Researcher: An arginine on a loop stands out at this site, beside a patch of aromatic and aliphatic side chains. The target is a SUF system NifU family Fe-S cluster assembly protein from a Candidatus Woesearchaeota archaeon, and its partner is a 93-residue minibinder.

Target: MIDIYQEELFDHYKSPRNSGSLSNPTIKINDTNPLCGDEISVTVKLKEDTIKDIKFDSRGCAVSVASASKISEELKGKKIKDVLKLDEKFVLDLLGIPISPMRLKCALLSLRTLQKGISRYKNNEK

Starting binder: SKKLDYLLKEIIFVIHITIAQVDGVPDEEEKKRRAQEALRKIEKGLRKLSNSELRELKEMVKRELKQPGFEEEFLVMLRGVYEIIEKILKERQ

Co-folded model of the target and the binder:
Amino acid sequence: MIDIYQEELFDHYKSPRNSGSLSNPTIKINDTNPLCGDEISVTVKLKEDTIKDIKFDSRGCAVSVASASKISEELKGKKIKDVLKLDEKFVLDLLGIPISPMRLKCALLSLRTLQKGISRYKNNEK
Amino acid sequence: SKKLDYLLKEIIFVIHITIAQVDGVPDEEEKKRRAQEALRKIEKGLRKLSNSELRELKEMVKRELKQPGFEEEFLVMLRGVYEIIEKILKERQ
């Protein structure tokens, strides 16, 4: 086949982990990136403010899809307070490739959407 | 075929990663060099295919080019792939 620049990242694009949606989630949120048309849906099951399970339904560019896949694996077992602290450095380190400033939104869509969902959940508990 | 479905995913991935690394970068010579390098890697893989496989992949790429929602930068590179397939088939006449 083709000599792939990043075989691990390609695997996450080709076979996204934790793909789909949870049937009875604690958190459900959708978002889009209107500049490139990427779409994402996130469902999360919480136990004691810890991510017990998480699924992304992601459609879009390879960066967006692969990012969601890697994030889903990394964030299982994390406290939602800790997830809210994560930034672009976390995502870029996880991807392991340089991303131009112009395309950073593609890489971040999954994390930012998840963080929006967590914030709404915490506000609704009030 | 499963082989060609896999190869199309590889092509799309290489194009997306290339764009993600160069889009908005002011060095136009570097952007062109990165795009050409990506297409060269794709061509190397395409040359391993039979004429029958190349004709099938050409039609798959043509269908992808007709899909709505793709960015111009992506379409430019995918058209480049289509042209490379045609070049290889012509060389093998």

Modeller: Every structure and effect here comes from computation, with no experimental measurement. Each trial alters the incumbent, the best design so far.

Researcher: The first trial makes H16F, V25N and E71Q. His16, on the binder's first helix, touches target Cys61 and Ala62 and hydrogen-bonds to the latter's backbone. In the binder's loops, Val25 has no steady partner and Glu71 forms a salt bridge with target Arg103. Does the modelled complex tighten or loosen?

Modeller: It loosens greatly. Binder Phe16 keeps the packing but cannot donate that hydrogen bond, and Gln71 offers target Arg103 only an uncharged hydrogen bond. Either loss could contribute.

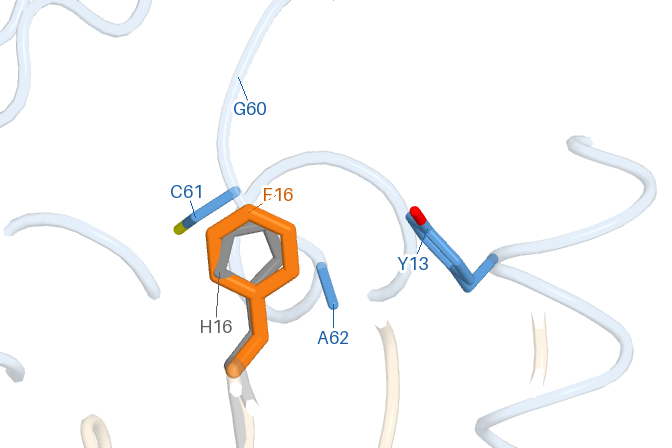
H16F, with the old side chain gray, the new one orange, and target Tyr13, Cys61 and Ala62 blue. The close-ups each come from a single predicted structure, whose polar contacts are dashed; some don't hold up in repeat predictions, and the text doesn't count them.

Researcher: Are I11E, F13M and G45Y good or bad for binding? Binder Phe13 nestles among target Ile4, Leu9, Phe10, Tyr13 and Ala62. Binder Ile11 grazes target Ile2, and Gly45, on the binder's second helix, grazes target Met1.

Modeller: Very bad, by prediction. No reliable pose emerges, so the new contacts are unknown. Removing an aromatic ring from that hydrophobic patch is one plausible cause.

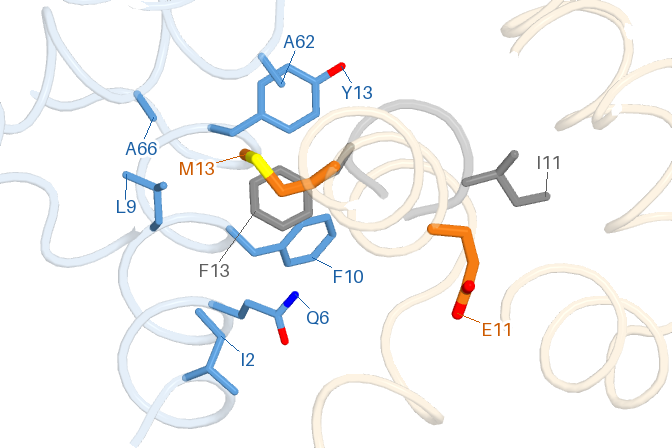
F13M and I11E, with target Ile2, Leu9, Phe10 and Tyr13.

Researcher: Rate F13M with V14F and G45A: helps, hurts or neutral? Binder Val14, next to the well-packed Phe13, only brushes target Ile2 and Ile4.

Modeller: It is predicted to hurt badly, again leaving no dependable pose. The recurrence casts suspicion on F13M without isolating it.

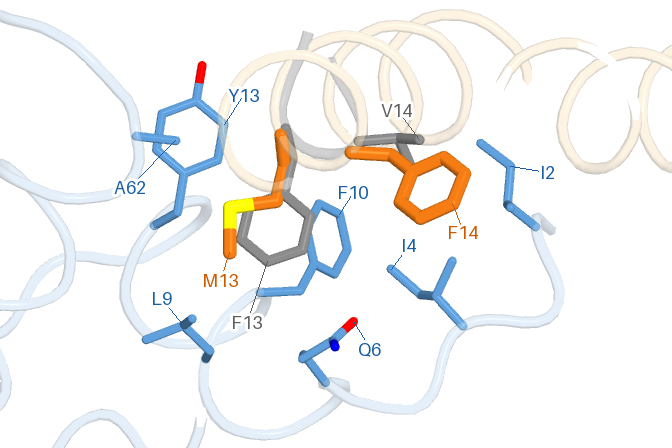
F13M and V14F, with target Ile2, Ile4, Phe10 and Tyr13.

Researcher: Do Y6W, I19Y and E71Q tighten or loosen the complex? Binder Tyr6 lies against target Phe10 and Lys14, while binder Ile19 skims target Arg103, the salt-bridge partner of binder Glu71.

Modeller: The computed complex is much looser. Binder Trp6 keeps both neighbours and Tyr19 leans on the arginine, but Gln71 turns to the backbone of target Leu35. Binder Lys3 and Lys9 also lose packing. The added bulk apparently fails to compensate for those contacts and the salt bridge.

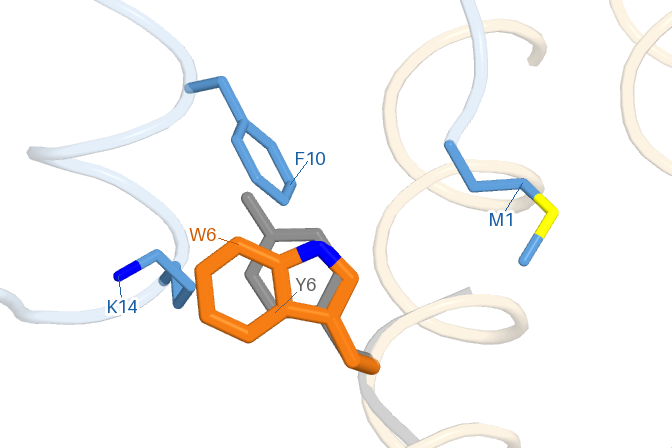
Y6W, with target Met1, Phe10 and Lys14.

Researcher: Good or bad: Y6E, V14F and E71S? These replace the binder's ring beside target Phe10, its lightly engaged valine and its bridging glutamate.

Modeller: Very bad for predicted binding. Binder Glu6 pairs with target Lys14 but leaves target Phe10, and binder Phe14 reaches target Ile4. Binder Ser71 has no steady contact, and His16 loses its hydrogen bond. Those losses probably outweigh the new charge pair.

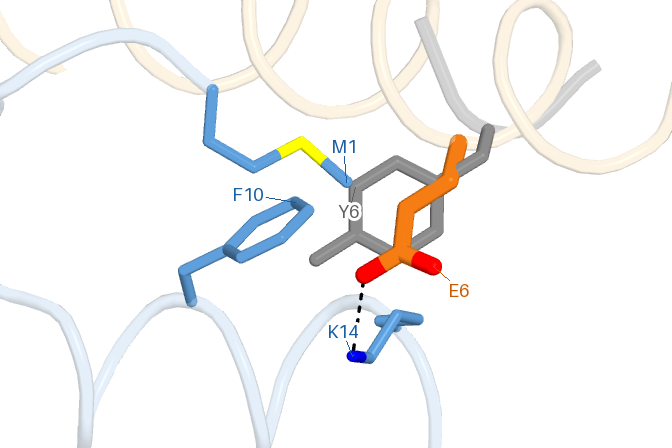
Y6E, with target Met1, Phe10 and Lys14.

Researcher: How do V22T, G45A and E73Q rate? The old residues make only glancing contact, with target Ser100, Met1 and Arg103 respectively.

Modeller: They help predicted binding, and all three pass into the new incumbent. Binder Thr22 and Gln73 stay peripheral, Ala45 takes over from Ile42 against target Ile2, and binder Lys9 gains target Lys14. Alanine may add packing and steady its helix, though the credit cannot be divided among the substitutions.

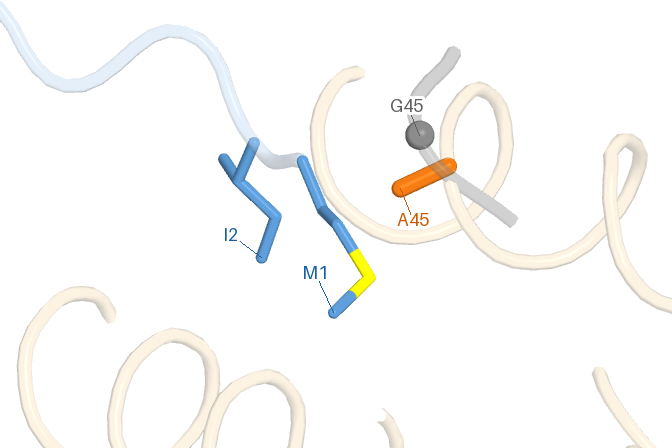
G45A, with target Met1 and Ile2.

Researcher: Is the complex tighter or looser with L7V, F13I and H16I? Binder Leu7 touches target Met1 and Ile2, while binder Phe13 fills the hydrophobic patch and His16 bonds to target Ala62.

Modeller: Far looser in the model, with no trustworthy pose. Isoleucine supplies neither a flat ring nor a side-chain hydrogen bond, and three beta-branched residues may also strain the helix.

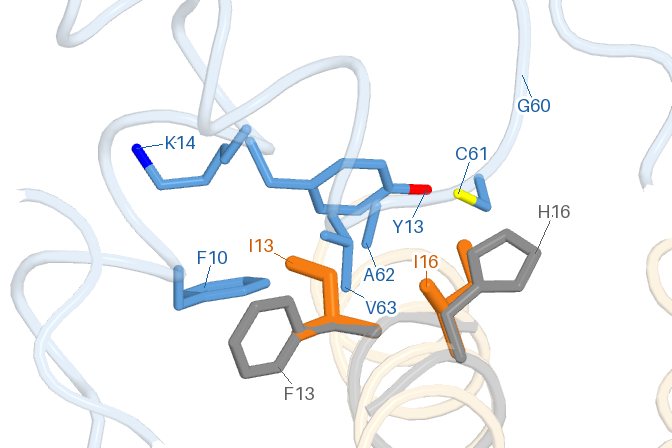
F13I and H16I laid onto the incumbent's pose, with target Phe10, Tyr13, Cys61 and Ala62.

Researcher: Are K3L, Y6R and D23Y good or bad? Binder Lys3 touches target Met1, and binder Tyr6 covers target Phe10 and Lys14. Asp23, in a binder loop, contacts target Met102, salt-bridges to Arg103 and bonds through its backbone to Ser100.

Modeller: The prediction is very bad. Binder Leu3 keeps its contact, but Arg6 leaves target Phe10 and puts positive charge beside target Lys14. Binder Tyr23 rests on target Ser100, Pro101 and Met102 without the salt bridge. Poorer charge matching at both ends is a likely reason.

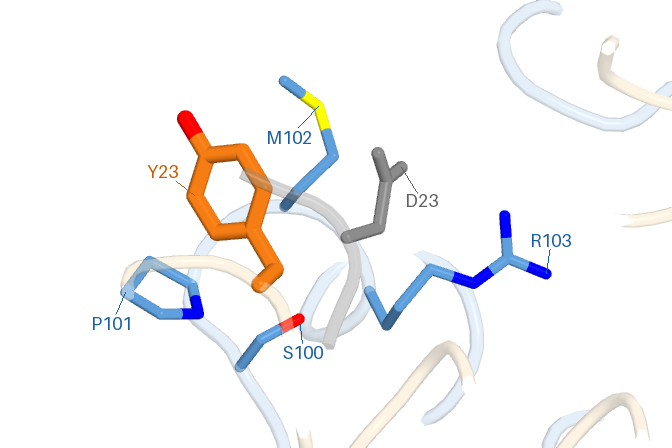
D23Y, with target Ser100, Pro101, Met102 and Arg103.

Researcher: Do H16L, I42V and E71D help, hurt or do neither? Binder His16 bonds to target Ala62, binder Ile42 now just brushes target Ile2, and binder Glu71 pairs with target Arg103.

Modeller: They hurt predicted binding greatly. Binder Asp71 keeps the salt bridge and Val42 stays marginal. Binder Leu16 touches target Tyr13 and Ala62 but loses Cys61 and the hydrogen bond, making the histidine's removal the likeliest cause.

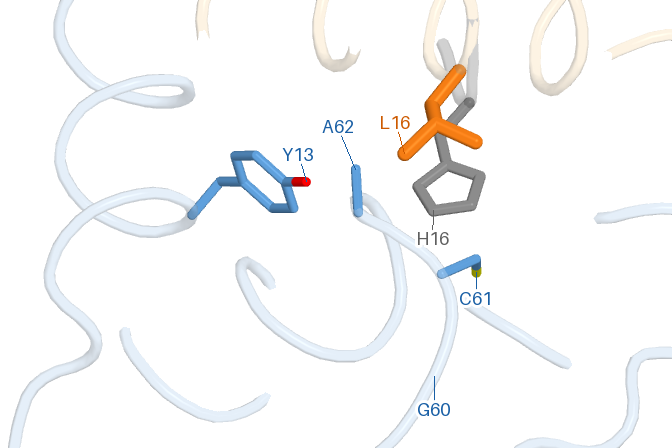
H16L, with target Tyr13, Cys61 and Ala62.

Researcher: Do K3L, F13T and A20S tighten or loosen things? Binder Lys3 meets target Met1, binder Phe13 occupies the patch, and binder Ala20 hydrogen-bonds through its backbone to target Ser100.

Modeller: The modelled complex loosens sharply, and the binder cannot be placed with confidence. Threonine is probably too small and polar to stand in for the ring, though the serine may contribute.

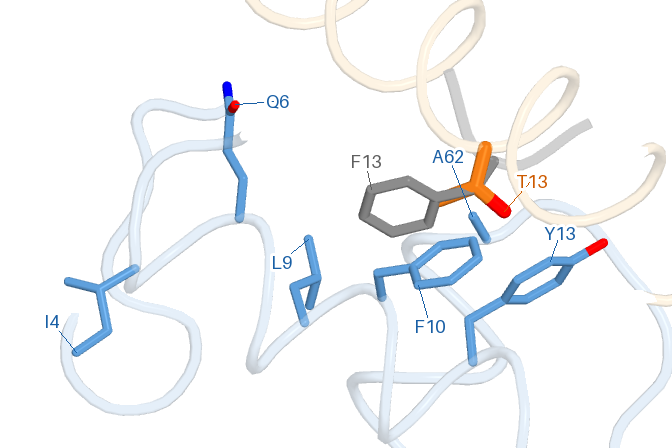
F13T, with target Leu9, Phe10, Tyr13 and Ala62.

Researcher: Good or bad: K9E, F13L and I19V? Binder Lys9 lies along target Phe10 and Lys14, a turn from binder Phe13 in its patch, and binder Ile19 skims target Arg103.

Modeller: Very bad in the computation, and the binder sits differently. Its Glu9 meets target Cys61 and pairs with Arg103, its Leu13 retains target Phe10, Tyr13 and Ala62, and its Val19 has no steady partner. A smaller anchor and a reversed charge may together favor the shifted pose.

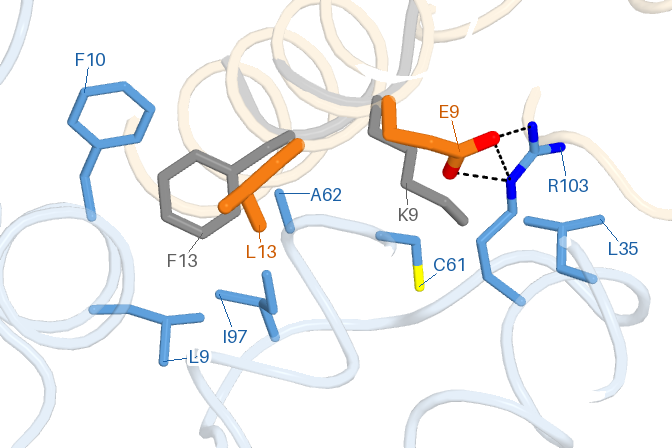
F13L and K9E, with the old binder laid onto the new pose beside target Phe10, Cys61, Ala62 and Arg103.

Researcher: Rate K2A, K9A and G80S. Of these binder positions, only Lys9 steadily touches the target, at Phe10 and Lys14.

Modeller: About neutral for predicted binding, so the incumbent stays. Binder Ala9 keeps both contacts, while Ala2 and Ser80 remain unengaged. The lysine's length and charge appear dispensable.

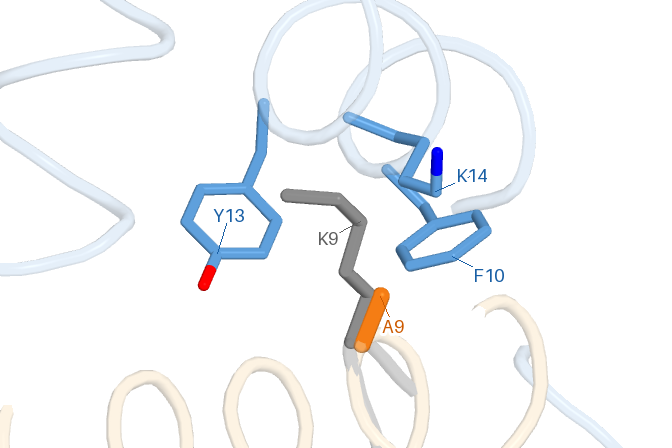
K9A, with target Phe10, Tyr13 and Lys14.

Researcher: Tighter or looser with Y6I, I11N and F70H? Binder Tyr6 rests on target Phe10 and Lys14, binder Ile11 grazes target Ile2, and the binder's loop residue Phe70 has no steady contact.

Modeller: Tighter in the model, and all three join the incumbent. Binder Ile6 keeps the tyrosine's partners, Asn11 brushes target Met1, and binder His70 stays unengaged. Binder Phe13, Val14 and Gln21 gain packing on target Ile2, Met1 and Pro98 respectively, while binder Lys3 and Leu7 lose theirs. Repacking around the target's amino terminus may explain the gain.

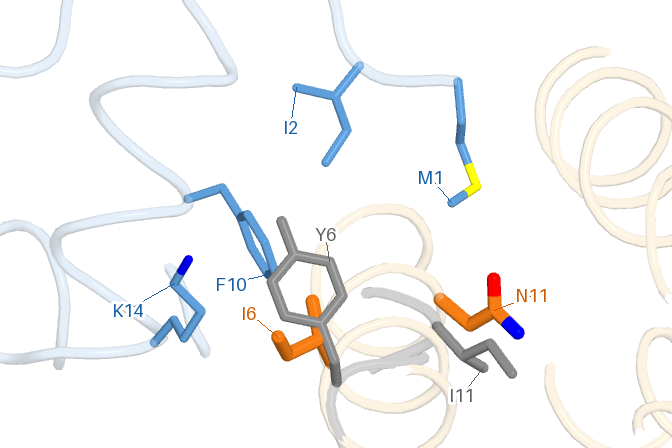
Y6I and I11N, with target Met1, Ile2, Phe10 and Lys14.

Researcher: Are V14L, A20M and D23Q good or bad? Binder Val14 now touches target Met1 and Ile2. Binder Ala20 and Asp23 both meet target Ser100 and Arg103, with the aspartate supplying a salt bridge.

Modeller: Very bad for expected affinity. Binder Met20 keeps its backbone bonds and reaches target Val63, Ile99 and Cys106, but binder Ile17 loses target Ile97. Binder Leu14 retains only target Met1, and binder Gln23 reduces the salt bridge to a hydrogen bond. Lost charge or crowding could outweigh the extra packing.

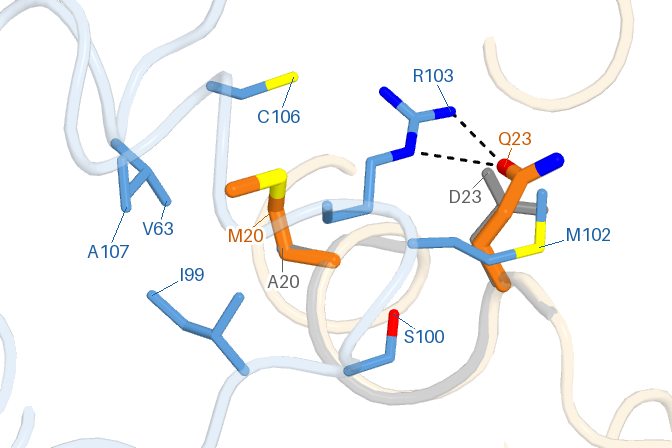
A20M and D23Q, with target Val63, Ile99, Ser100 and Arg103.

Researcher: Do I19D, D23M and E71K help or hurt, if either? All three old residues flank target Arg103, the isoleucine loosely and the acids through salt bridges.

Modeller: They are predicted to hurt greatly. Binder Asp19 gains a salt bridge to the arginine, Met23 keeps only the packing and backbone bond, and Lys71 turns to target Cys36. A newly placed acid seems unable to replace the original pair.

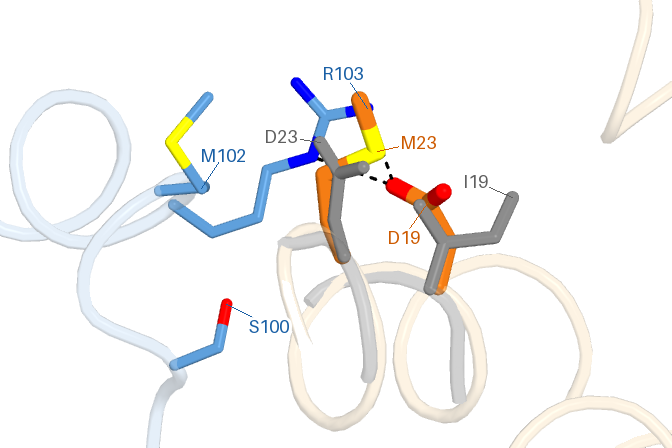
D23M and I19D, with target Ser100, Met102 and Arg103.

Researcher: Do E10M, H16I and Q21V tighten or loosen the complex? Binder Glu10 touches target Met1, Ile2 and Phe10. Binder His16 and Gln21 bond to the backbones of target Ala62 and Pro98 respectively.

Modeller: They loosen the modelled complex severely, leaving its pose uncertain. Neither isoleucine nor valine has a side chain able to make those hydrogen bonds, which may be why.

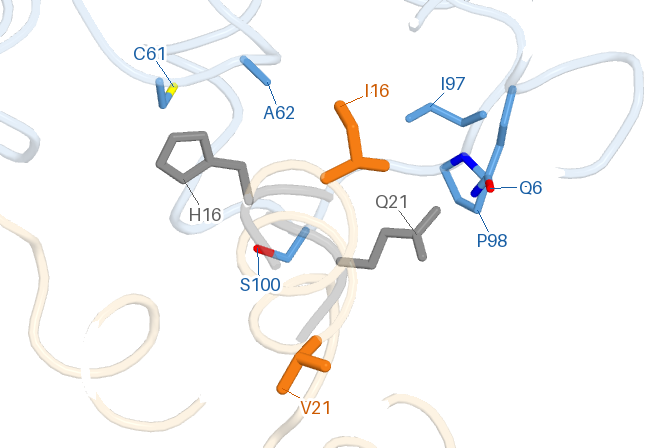
H16I and Q21V laid onto the incumbent's pose, with target Cys61, Ala62 and Pro98.

Researcher: Good or bad: E10M with E29G and K32R? Binder Glu10 has the same partners, while Glu29 and Lys32, on the second helix, have no steady ones.

Modeller: Neither, by prediction, and the incumbent stands. Binder Met10 holds target Ile2 and Phe10, although it and binder Val14 and Ile42 lose target Met1. The other two new residues remain unengaged. Charge at binder position 10 seems optional, which points to H16I or Q21V in the previous trial.

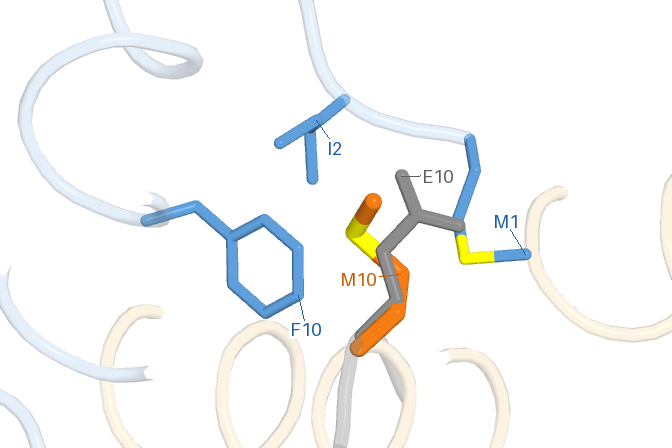
E10M, with target Met1, Ile2 and Phe10.

Researcher: Rate L7I, H16R and D23T. Binder Leu7 now only grazes target Met1, while binder His16 and Asp23 hold target Ala62 and Arg103 respectively.

Modeller: They hurt computed binding badly, and no convincing pose results. Arginine can donate hydrogen bonds but may be too long for the histidine's place, and threonine lacks the aspartate's charge.

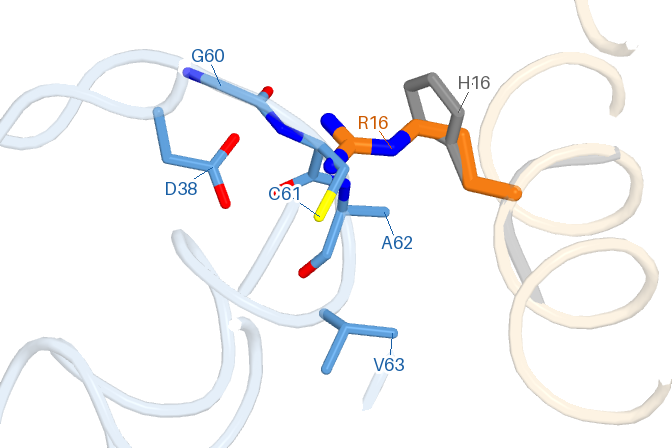
H16R laid onto the incumbent's pose, with target Asp38, Cys61 and Ala62.

Researcher: Tighter or looser with K2A, N11I and E59D? Binder Asn11 brushes target Met1, and binder Lys2 and Glu59 have no steady contact.

Modeller: Neither; predicted binding is about the same, so the incumbent remains. Binder Ala2 and Asp59 stay unengaged, Ile11 grazes target Ile2, and nearby contacts reshuffle. Since restoring isoleucine matters little, the earlier gain probably owes more to Y6I or F70H than to I11N.

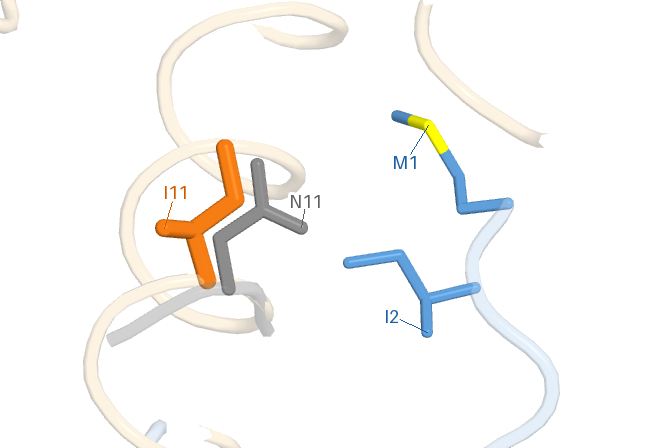
N11I, with target Met1 and Ile2.

Researcher: Which design is best overall?

Modeller: The one carrying Y6I, I11N, V22T, G45A, F70H and E73Q. It is predicted to bind better than the start, with a confidently modelled interface.

Final binder: SKKLDILLKENIFVIHITIAQTDGVPDEEEKKRRAQEALRKIEKALRKLSNSELRELKEMVKRELKQPGHEEQFLVMLRGVYEIIEKILKERQ

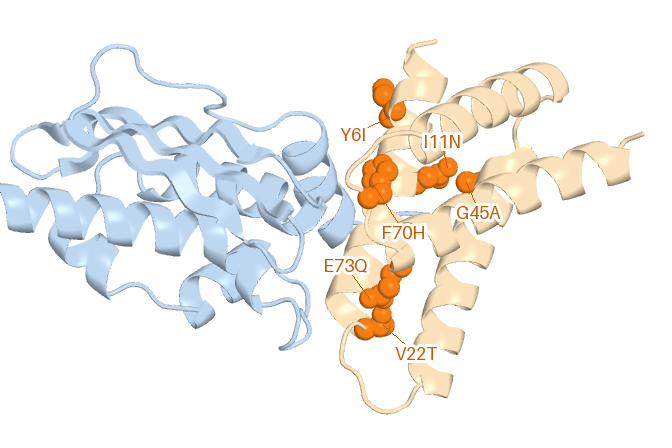
The final complex, with the target pale blue, the binder pale orange and side chains that differ from the start as orange spheres.

Researcher: What does this target want from a binder?

Modeller: The predictions favor an interface carried by the binder's first helix and two loop acids. Binder Phe13 supplies an aromatic ring for target Leu9, Phe10, Tyr13 and Ala62. Binder His16 and Gln21 supply hydrogen bonds to the target backbone at Ala62 and Pro98, and a small Ala20 sits with its backbone against target Ser100. Binder Asp23 and Glu71 put negative charge around target Arg103.

At the other end, the favored design has modest hydrophobic side chains, with binder Ile6 against target Phe10 and binder Ala45 near the target's amino terminus. Binder positions 9 and 10 tolerate alanine and methionine respectively.

The predictions argue against replacing binder Phe13 or His16, removing either loop acid, or placing positive charge beside target Lys14. Because the substitutions come in groups, each of these preferences remains an inference.